# Nanobody substitutions against a thioredoxin family protein

The target is a thioredoxin family protein from the Terrabacteria group.

Target sequence: MGLFGFGKKKEEKAAAPCACGEDAPQMKAEPCGCGGARQVKVLGAGCKKCHELNENAQAAIAELGLEAELEYITDMDRVMGYGAMSLPALVVDGKVVSAGMVLTPAEVAAYLR

Starting nanobody, numbered sequentially rather than by an antibody scheme: QVQLQESGGGLVQAGGSLRVSCAASGRTSSINIMAWFRQAPGKEREFLAAMNPGGRAVYGDSVRGRFTISRDYAKNSVDLQLDGLRPEDTAVYYCAAFTVRRSGGTMRLSAYWGQGTQVTVSS

In silico complex, binder last:
């Protein structure tokens, strides 16, 4: 643990990819990391609270009238890879924005604006 | 693809009630959430209500307590009962369907919109 914040890039892979920056040599067409749809993930162990957050995320996406990709992840190896310290957790565009809480649809919507 | 057709709009007196309906056709098995929005001239589109496949509803703050969403899963339709109507409820009411396409553990949510139905509330 000692070098946790010290080399947080070289271990896994470079820094988290900058997610398709507009200036990436992406053949132009699309901005890096965007593709036009929001990326939302719900991390959970399959419990009632985790399922509720997943449903609340779907409702938030609908409330905002958005297109989005939503993934409900329960594989604990994958869950741990995001670094969330408590469940359920919400990941928006690659960042854990909430952990250990069941956000209401309105609260999720605030993170998606 | 999904096509949506609203109906049931019209002219109603303040304090009255109206029921707007939306029927979906096409690839309806992919529909997850059905929802209602409205837009008055010069205003942004406003969320009114949505219902998921399990029957759970969410309402916008401005209409909570006055409007009721219901959904018929066999007919792929969604209705909005508009009670206690006021002149400021005058708008075009739009149905939306949010479809899901699954690939592995990921859902892609896409929105389809109807053409709208006019609701006019006179004082």
């Amino acid at each position: 643990m000692g070098l946790f914040g010290f080399g947080k890039k070289k271990e896994e892979k470079a820094a988290a990819p900058c997610a398709c920056g507009e200036d990436a040599p992406q053949m132009k067409a699309e901005p890096c990391g965007c593709g036009g749809a929001r990326q939302v993930k719900v991390l959970g162990a399959g419990c009632k609270k985790c399922h509720e957050l997943n449903e609340n995320a779907q409702a938030a996406i609908a409330e905002l009238g958005l297109e989005a990709e939503l993934e409900y992840i329960t594989d604990m190896d994958r869950v741990m890879g995001y670094g969330a310290m408590s469940l359920p957790a919400l990941v928006v565009d690659g960042k854990v924005v909430s952990a250990g809480m069941v956000l209401t649809p309105a609260e999720v919507a605030a993170y998606l604006r | 693809q999904v096509q949506l057709q609203e109906s049931g709009g019209g002219l109603v007196q303040a304090g009255g009630s109206l029921r707007v309906s939306c029927a979906a056709s096409g690839r309806t098995s992919s529909i997850n959430i059905m929802a209602w929005f409205r837009q008055a001239p010069g205003k942004e589109r406003e969320f009114l209500a949505a219902m998921n496949p399990g029957g759970r509803a969410v309402y916008g703050d401005s209409v909570r307590g006055r409007f009721t969403i219901s959904r018929d899963y066999a007919k792929n339709s969604v209705d909005l009962q508009l009670d206690g109507l006021r002149p400021e409820d005058t708008a075009v009411y739009y149905c939306a369907a949010f479809t899901v396409r699954r690939s592995g553990g990921t859902m892609r949510l896409s929105a389809y919109w109807g053409q709208g139905t006019q609701v006019t509330v006179s004082s």

Every effect reported here rests on how a structure prediction model rates the interface, so structures and outcomes alike are computed, not measured.

## CDR3 and the target's strand

Claim: the T106D candidate and the starting nanobody bind the target about equally. True or false?

Prediction: False; the candidate binds far worse. Binder T106, in CDR3, rests against target strand residues E69 and E71 and hydrogen-bonds to E71. The candidate has no reliable pose, plausibly because both glutamates repel aspartate. The starting design remains the current lead.

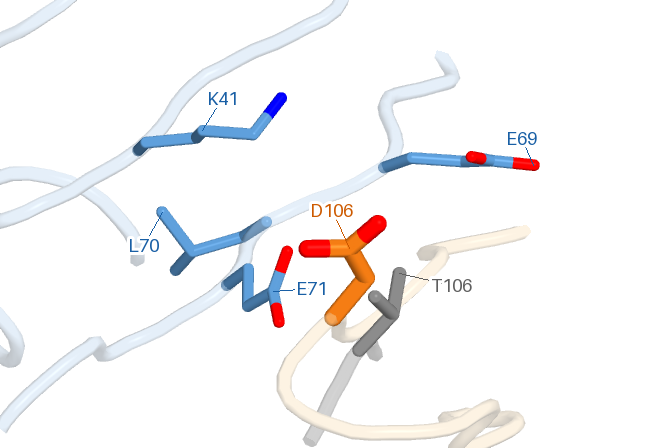
T106D overlaid on the earlier pose near target E69 and E71, with the old side chain gray, the new one orange and target residues blue. These views use one predicted model apiece and draw its polar contacts as dashes; the text goes by what most predictions agree on, which may be fewer bonds.

What is your best estimate: does F98Y+L109V strengthen, weaken or preserve binding?

Prediction: It weakens binding greatly. In the binder's CDR3, F98 covers target A62 and G65, while L109 contacts target I61 and L70 and pairs its backbone with A68. The candidate cannot be placed confidently. An added hydroxyl or a shorter side chain could each disturb this nonpolar packing.

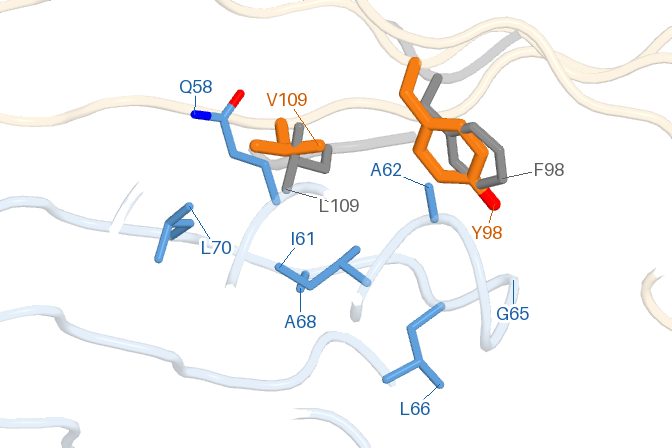
F98Y+L109V beside target I61, A62, G65, A68 and L70.

Would N32V+F98I hurt the binder's grip on the target?

Prediction: Yes, it would weaken binding severely. Binder N32, in CDR1, hydrogen-bonds to target Q58, which a valine side chain cannot do, and isoleucine removes the ring lying over target A62 and G65. No dependable pose emerges, and either substitution could be responsible.

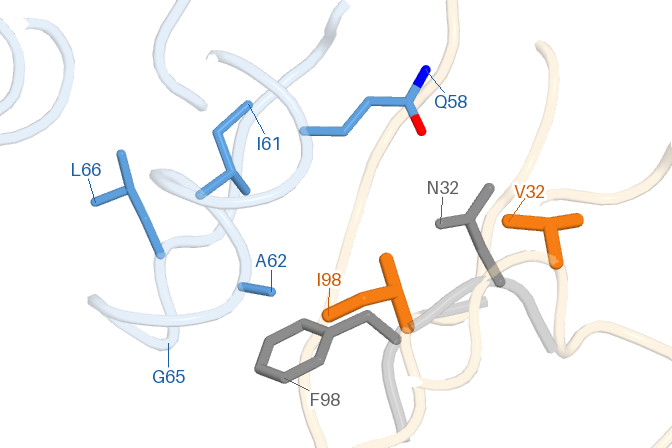
N32V+F98I beside target Q58, A62 and G65.

Is complex formation favoured or disfavoured by F98H+L109F+A111V?

Prediction: Disfavoured. Two CDR3 packing residues change together with binder A111, which only grazes target E67. Phenylalanine might crowd the space by target I61 and L70, but with three substitutions and an uncertain pose, that is conjecture.

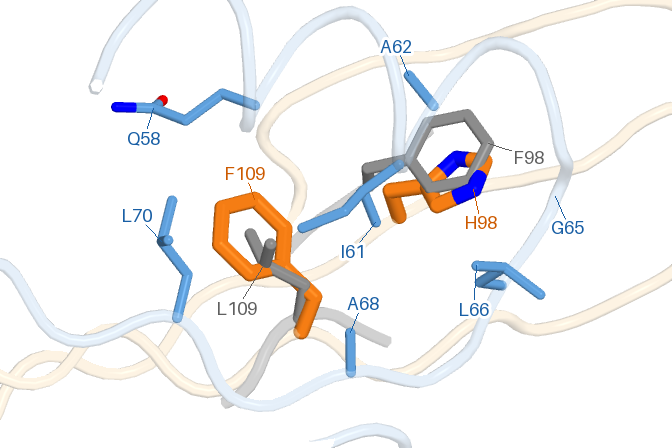
F98H and L109F beside target I61, A62, G65 and L70.

How would T106I change the interaction with the target?

Prediction: It would strengthen it. Isoleucine gives up threonine's hydrogen bond to target E71 but still lies against E69 and E71. Glutamates have nonpolar stems beneath their charged tips, and a larger hydrophobic side chain probably covers these better. This candidate becomes the current lead.

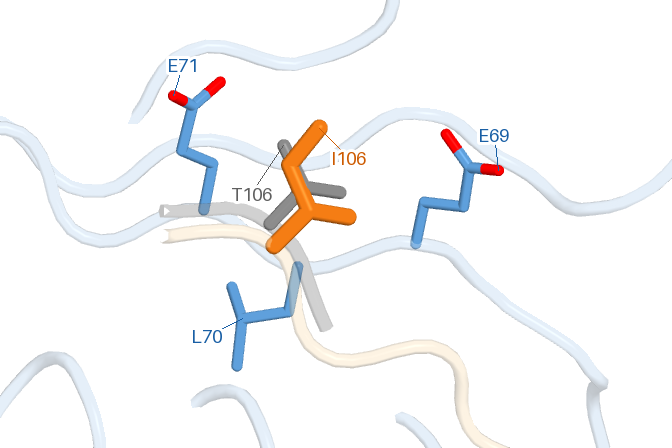
T106I beside target E69, L70 and E71.

## Across the helix and strand

Is N32L+F98L+S110N deleterious to binding?

Prediction: Yes, highly deleterious. In the current lead, binder N32 and S110 only brush target Q58 and E67 respectively, whereas F98 sits against target A62 and G65. Losing the ring is a reasonable suspect, but the candidate yields no trustworthy pose to check.

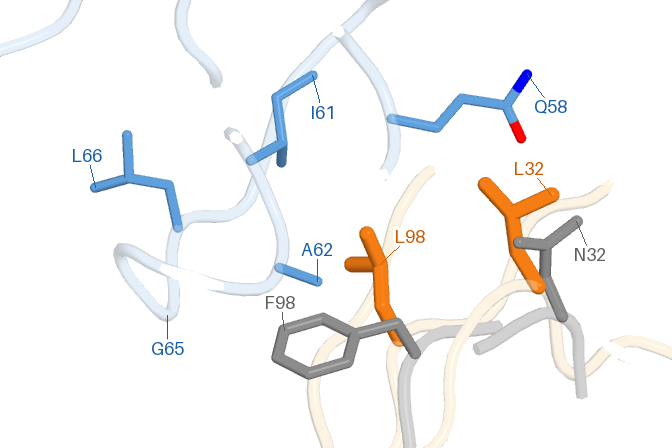
N32L and F98L overlaid on the earlier pose near target Q58, A62 and G65.

Claim: the R108T candidate and the current lead bind about equally. True or false?

Prediction: False; the candidate binds far worse. Binder R108, in CDR3, lies along target E69 and forms a salt bridge with it. Threonine has neither the reach nor the charge for this, which likely explains why no convincing pose is found.

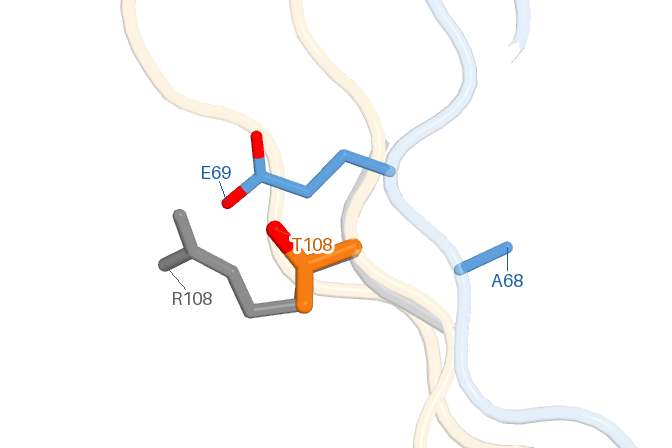
R108T beside target A68 and E69.

By your best estimate, does S29D+M107L strengthen, weaken or preserve binding?

Prediction: It weakens binding. Binder position 29, in CDR1, has no lasting target contact before or after. Binder position 107 keeps its backbone hydrogen bond with target L70, but its packing moves from Q58 to L70, and binder L109 loses contact with target I61. That loss may contribute, as may adding negative charge against an acidic target site.

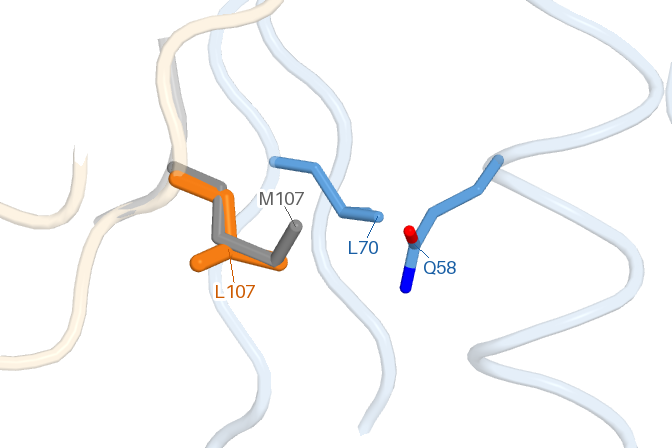
M107L beside target Q58 and L70.

Would F98I+R108H hurt the binder's grip?

Prediction: Yes, it would weaken binding greatly. The binder gives up both the ring over target A62 and G65 and the arginine paired with target E69, and the pose becomes uncertain. Histidine is shorter and mostly uncharged, so the result agrees with R108T, though F98I may share the blame.

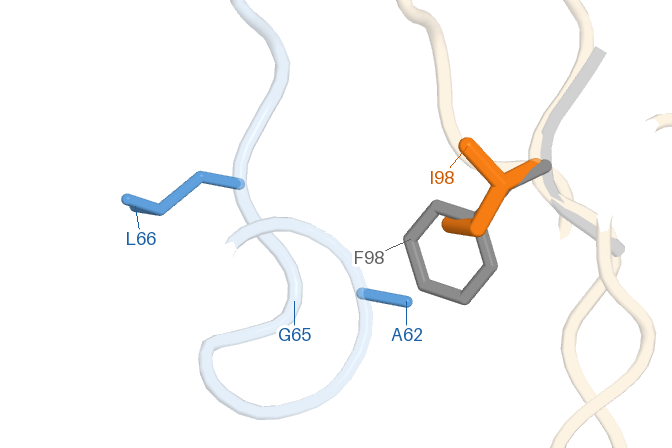
F98I overlaid on the earlier pose near target A62, G65 and L66.

Is complex formation favoured or disfavoured by N52L?

Prediction: Disfavoured. Binder N52, in CDR2, hardly reaches target E55. Leucine gains contact with A59 on the target's helix, but binder L109 loses its contact with target I61. In this setting, the local gain appears to cost more useful packing elsewhere.

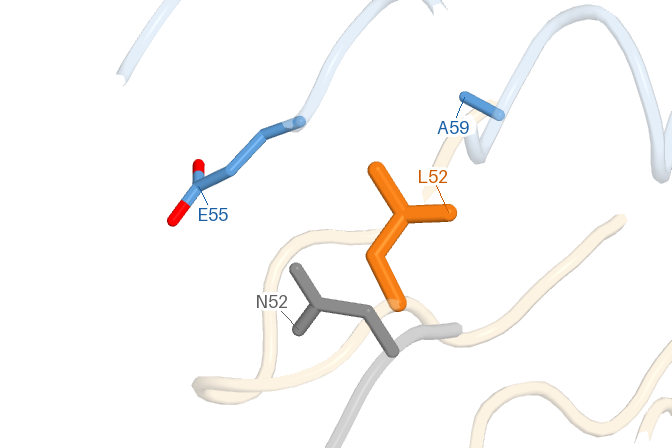
N52L beside target E55 and A59.

How would I33L+I106L change the interaction?

Prediction: It would weaken it sharply. Binder I33, in CDR1, contacts target Q58 and A62, and binder I106 contacts target E69 and E71. The candidate has no reliable pose. Leucine matches isoleucine in size but branches farther from the backbone, suggesting that shape matters at one or both positions.

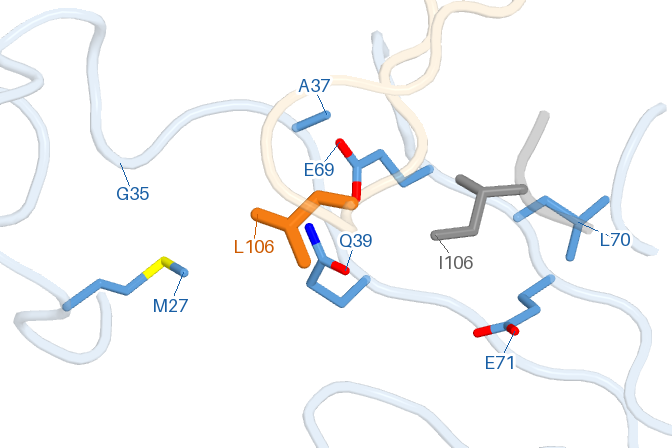
I106L overlaid on the earlier pose near target E69, L70 and E71.

## Around target Q58, E67 and E71

Is M107L+S110R deleterious to binding?

Prediction: No, it is about neutral. Binder L107 again keeps the backbone bond and rests on target L70, while R110 lies against target E67, which serine scarcely reaches. The new contact may offset a cost of M107L, or both substitutions may matter little. The current lead stays.

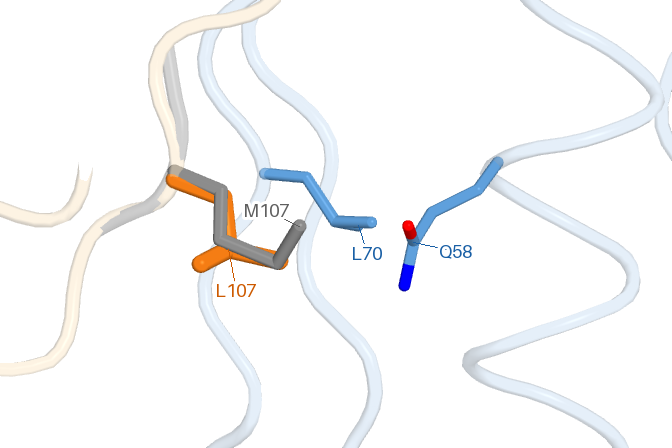
M107L beside target Q58 and L70.

Claim: the N32Y+A111V candidate and the current lead bind about equally. True or false?

Prediction: False; the candidate binds better. Two marginal contacts fill out: binder Y32 lies against target Q58 and hydrogen-bonds to it, and binder V111 meets target E67. The larger side chains plausibly close gaps, but the pose also shifts, and neither can be credited alone. Both enter the current lead.

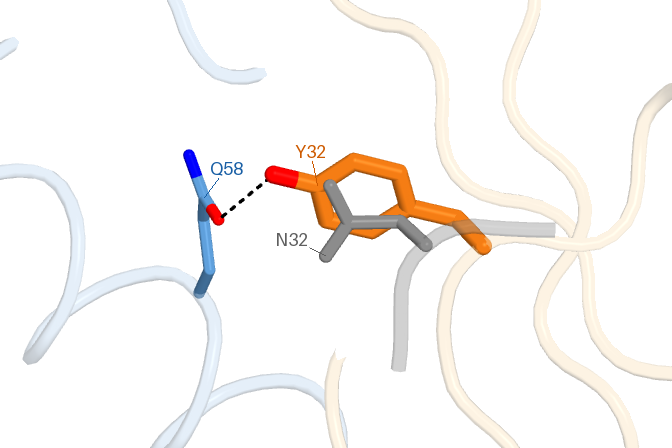
N32Y beside target Q58.

Would you estimate that I106S strengthens, weakens or preserves binding?

Prediction: It weakens binding. Serine restores a hydrogen bond to target E71 and stays in contact with it, but no longer covers E69. As with T106I, spanning both glutamates seems worth more than bonding to one.

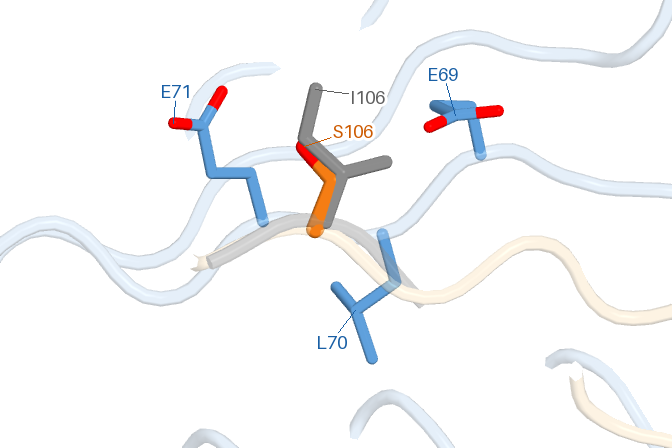
I106S beside target E69, L70 and E71.

## The target's helix and adjoining loop

Would N52L, made in the current lead, hurt the binder's grip?

Prediction: No, it would improve it. Binder N52 now has no stable target contact, and leucine again reaches target A59. Binder M107 loses its contact with target Q58, but this time binder L109 is not drawn off target I61. The pose shift accompanying N32Y+A111V may explain the reversal. N52L is carried forward.

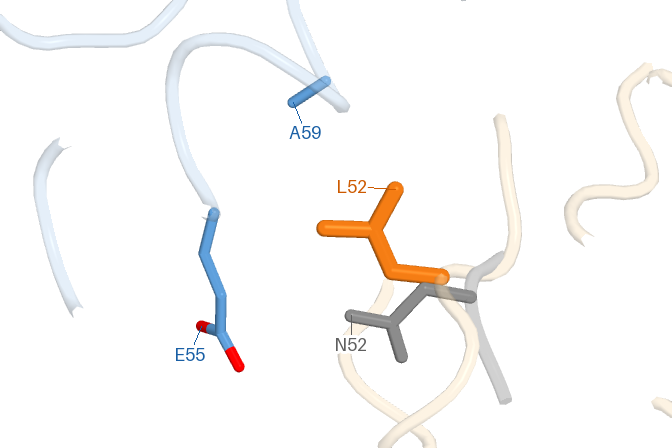
N52L beside target E55 and A59.

Is complex formation favoured or disfavoured by F98H+G105S+V111L?

Prediction: Favoured. Binder H98 trades contact with target A62 and G65 for I61 and a hydrogen bond to the backbone of L66. Binder G105 only skims the target's strand, whereas serine touches and hydrogen-bonds to E71. Binder L111 spans target G65 and E67, adding a backbone hydrogen bond to E67. Elsewhere, binder F47 gains target A62 and binder I33 loses target Q58.

The new hydrogen bonds may drive the gain, though no substitution is isolated, and F98H also appears in an earlier, weaker candidate. All three join the current lead.

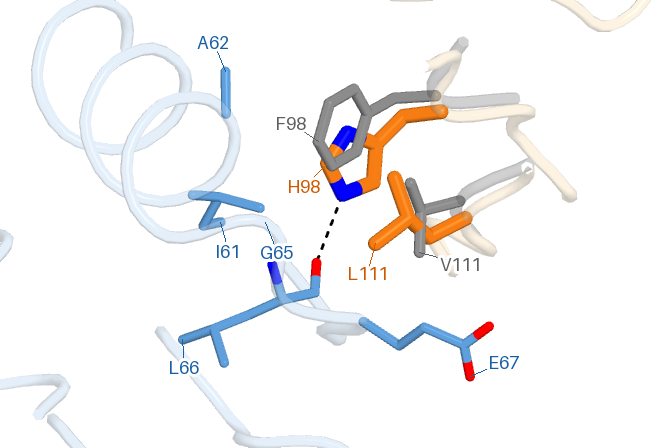
F98H and V111L beside target I61, A62, G65, L66 and E67.

How would S110K change the interaction?

Prediction: It likely wouldn't change it. Lysine, like serine, makes only glancing contact with target E67. Opposite charges nearby do not guarantee a salt bridge, and the current lead keeps S110.

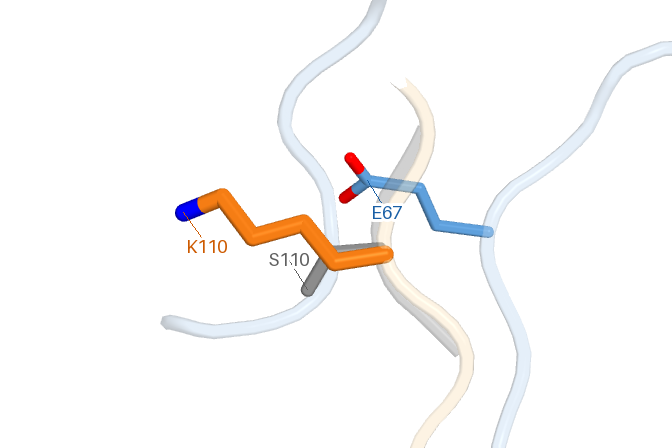
S110K beside target E67.

Is L111H deleterious to binding?

Prediction: No, it is about neutral. Histidine retains contact with target G65 and the backbone hydrogen bond to E67, but stops packing against E67. Binder H98 gains target G65 while binder F47 loses target A62. These exchanges appear to cancel, and L111 stays.

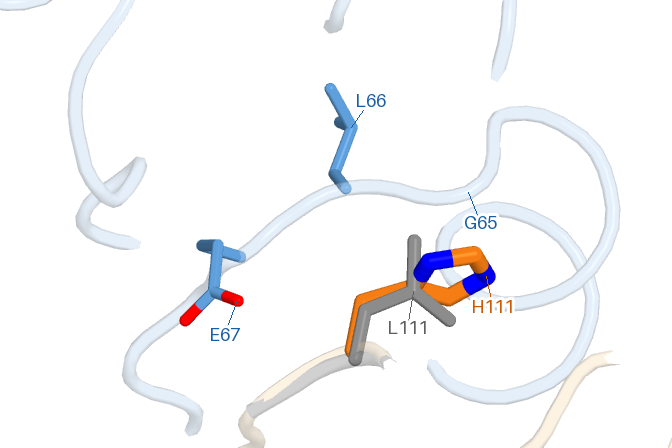
L111H beside target G65, L66 and E67.

## The whole interface

The best design carries N32Y+N52L+F98H+G105S+T106I+A111L. It is predicted to bind far better than the start, with a confidently modelled interface.

Final sequence: QVQLQESGGGLVQAGGSLRVSCAASGRTSSIYIMAWFRQAPGKEREFLAAMLPGGRAVYGDSVRGRFTISRDYAKNSVDLQLDGLRPEDTAVYYCAAHTVRRSGSIMRLSLYWGQGTQVTVSS

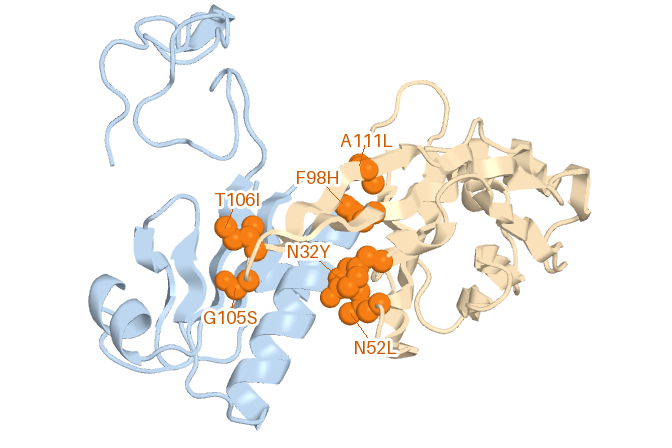
The final complex, with the target pale blue, the binder pale orange and side chains that differ from the start as orange spheres.

Along the target's acidic strand, the predictions favour backbone pairing from binder M107 and L109 to target L70 and A68. They favour a long cation, arginine, at binder 108 and isoleucine at 106 to cover target E69 and E71. Small, polar S105 in the binder adds a bond to target E71.

On the target's helix, the favoured design sets an aromatic hydrogen-bonding residue, Y32, against Q58, and aliphatic I33 and L52 against A62 and A59. Binder framework residues F37 and F47 cover target E63, and binder R56 bonds to target E55 and N56, though these three go untested. At the target's loop, binder H98 supplies a hydrogen-bonding ring and L111 supplies bulk, for which histidine serves about equally.

The predictions disfavour aspartate or serine at binder 106, loss of arginine at 108, and exchanging both I33 and I106 for leucine. Positive charge at 110 brings no evident gain. Leucine at 52 helps in one setting and hurts in another, so a rejected substitution can merit another try once the pose moves.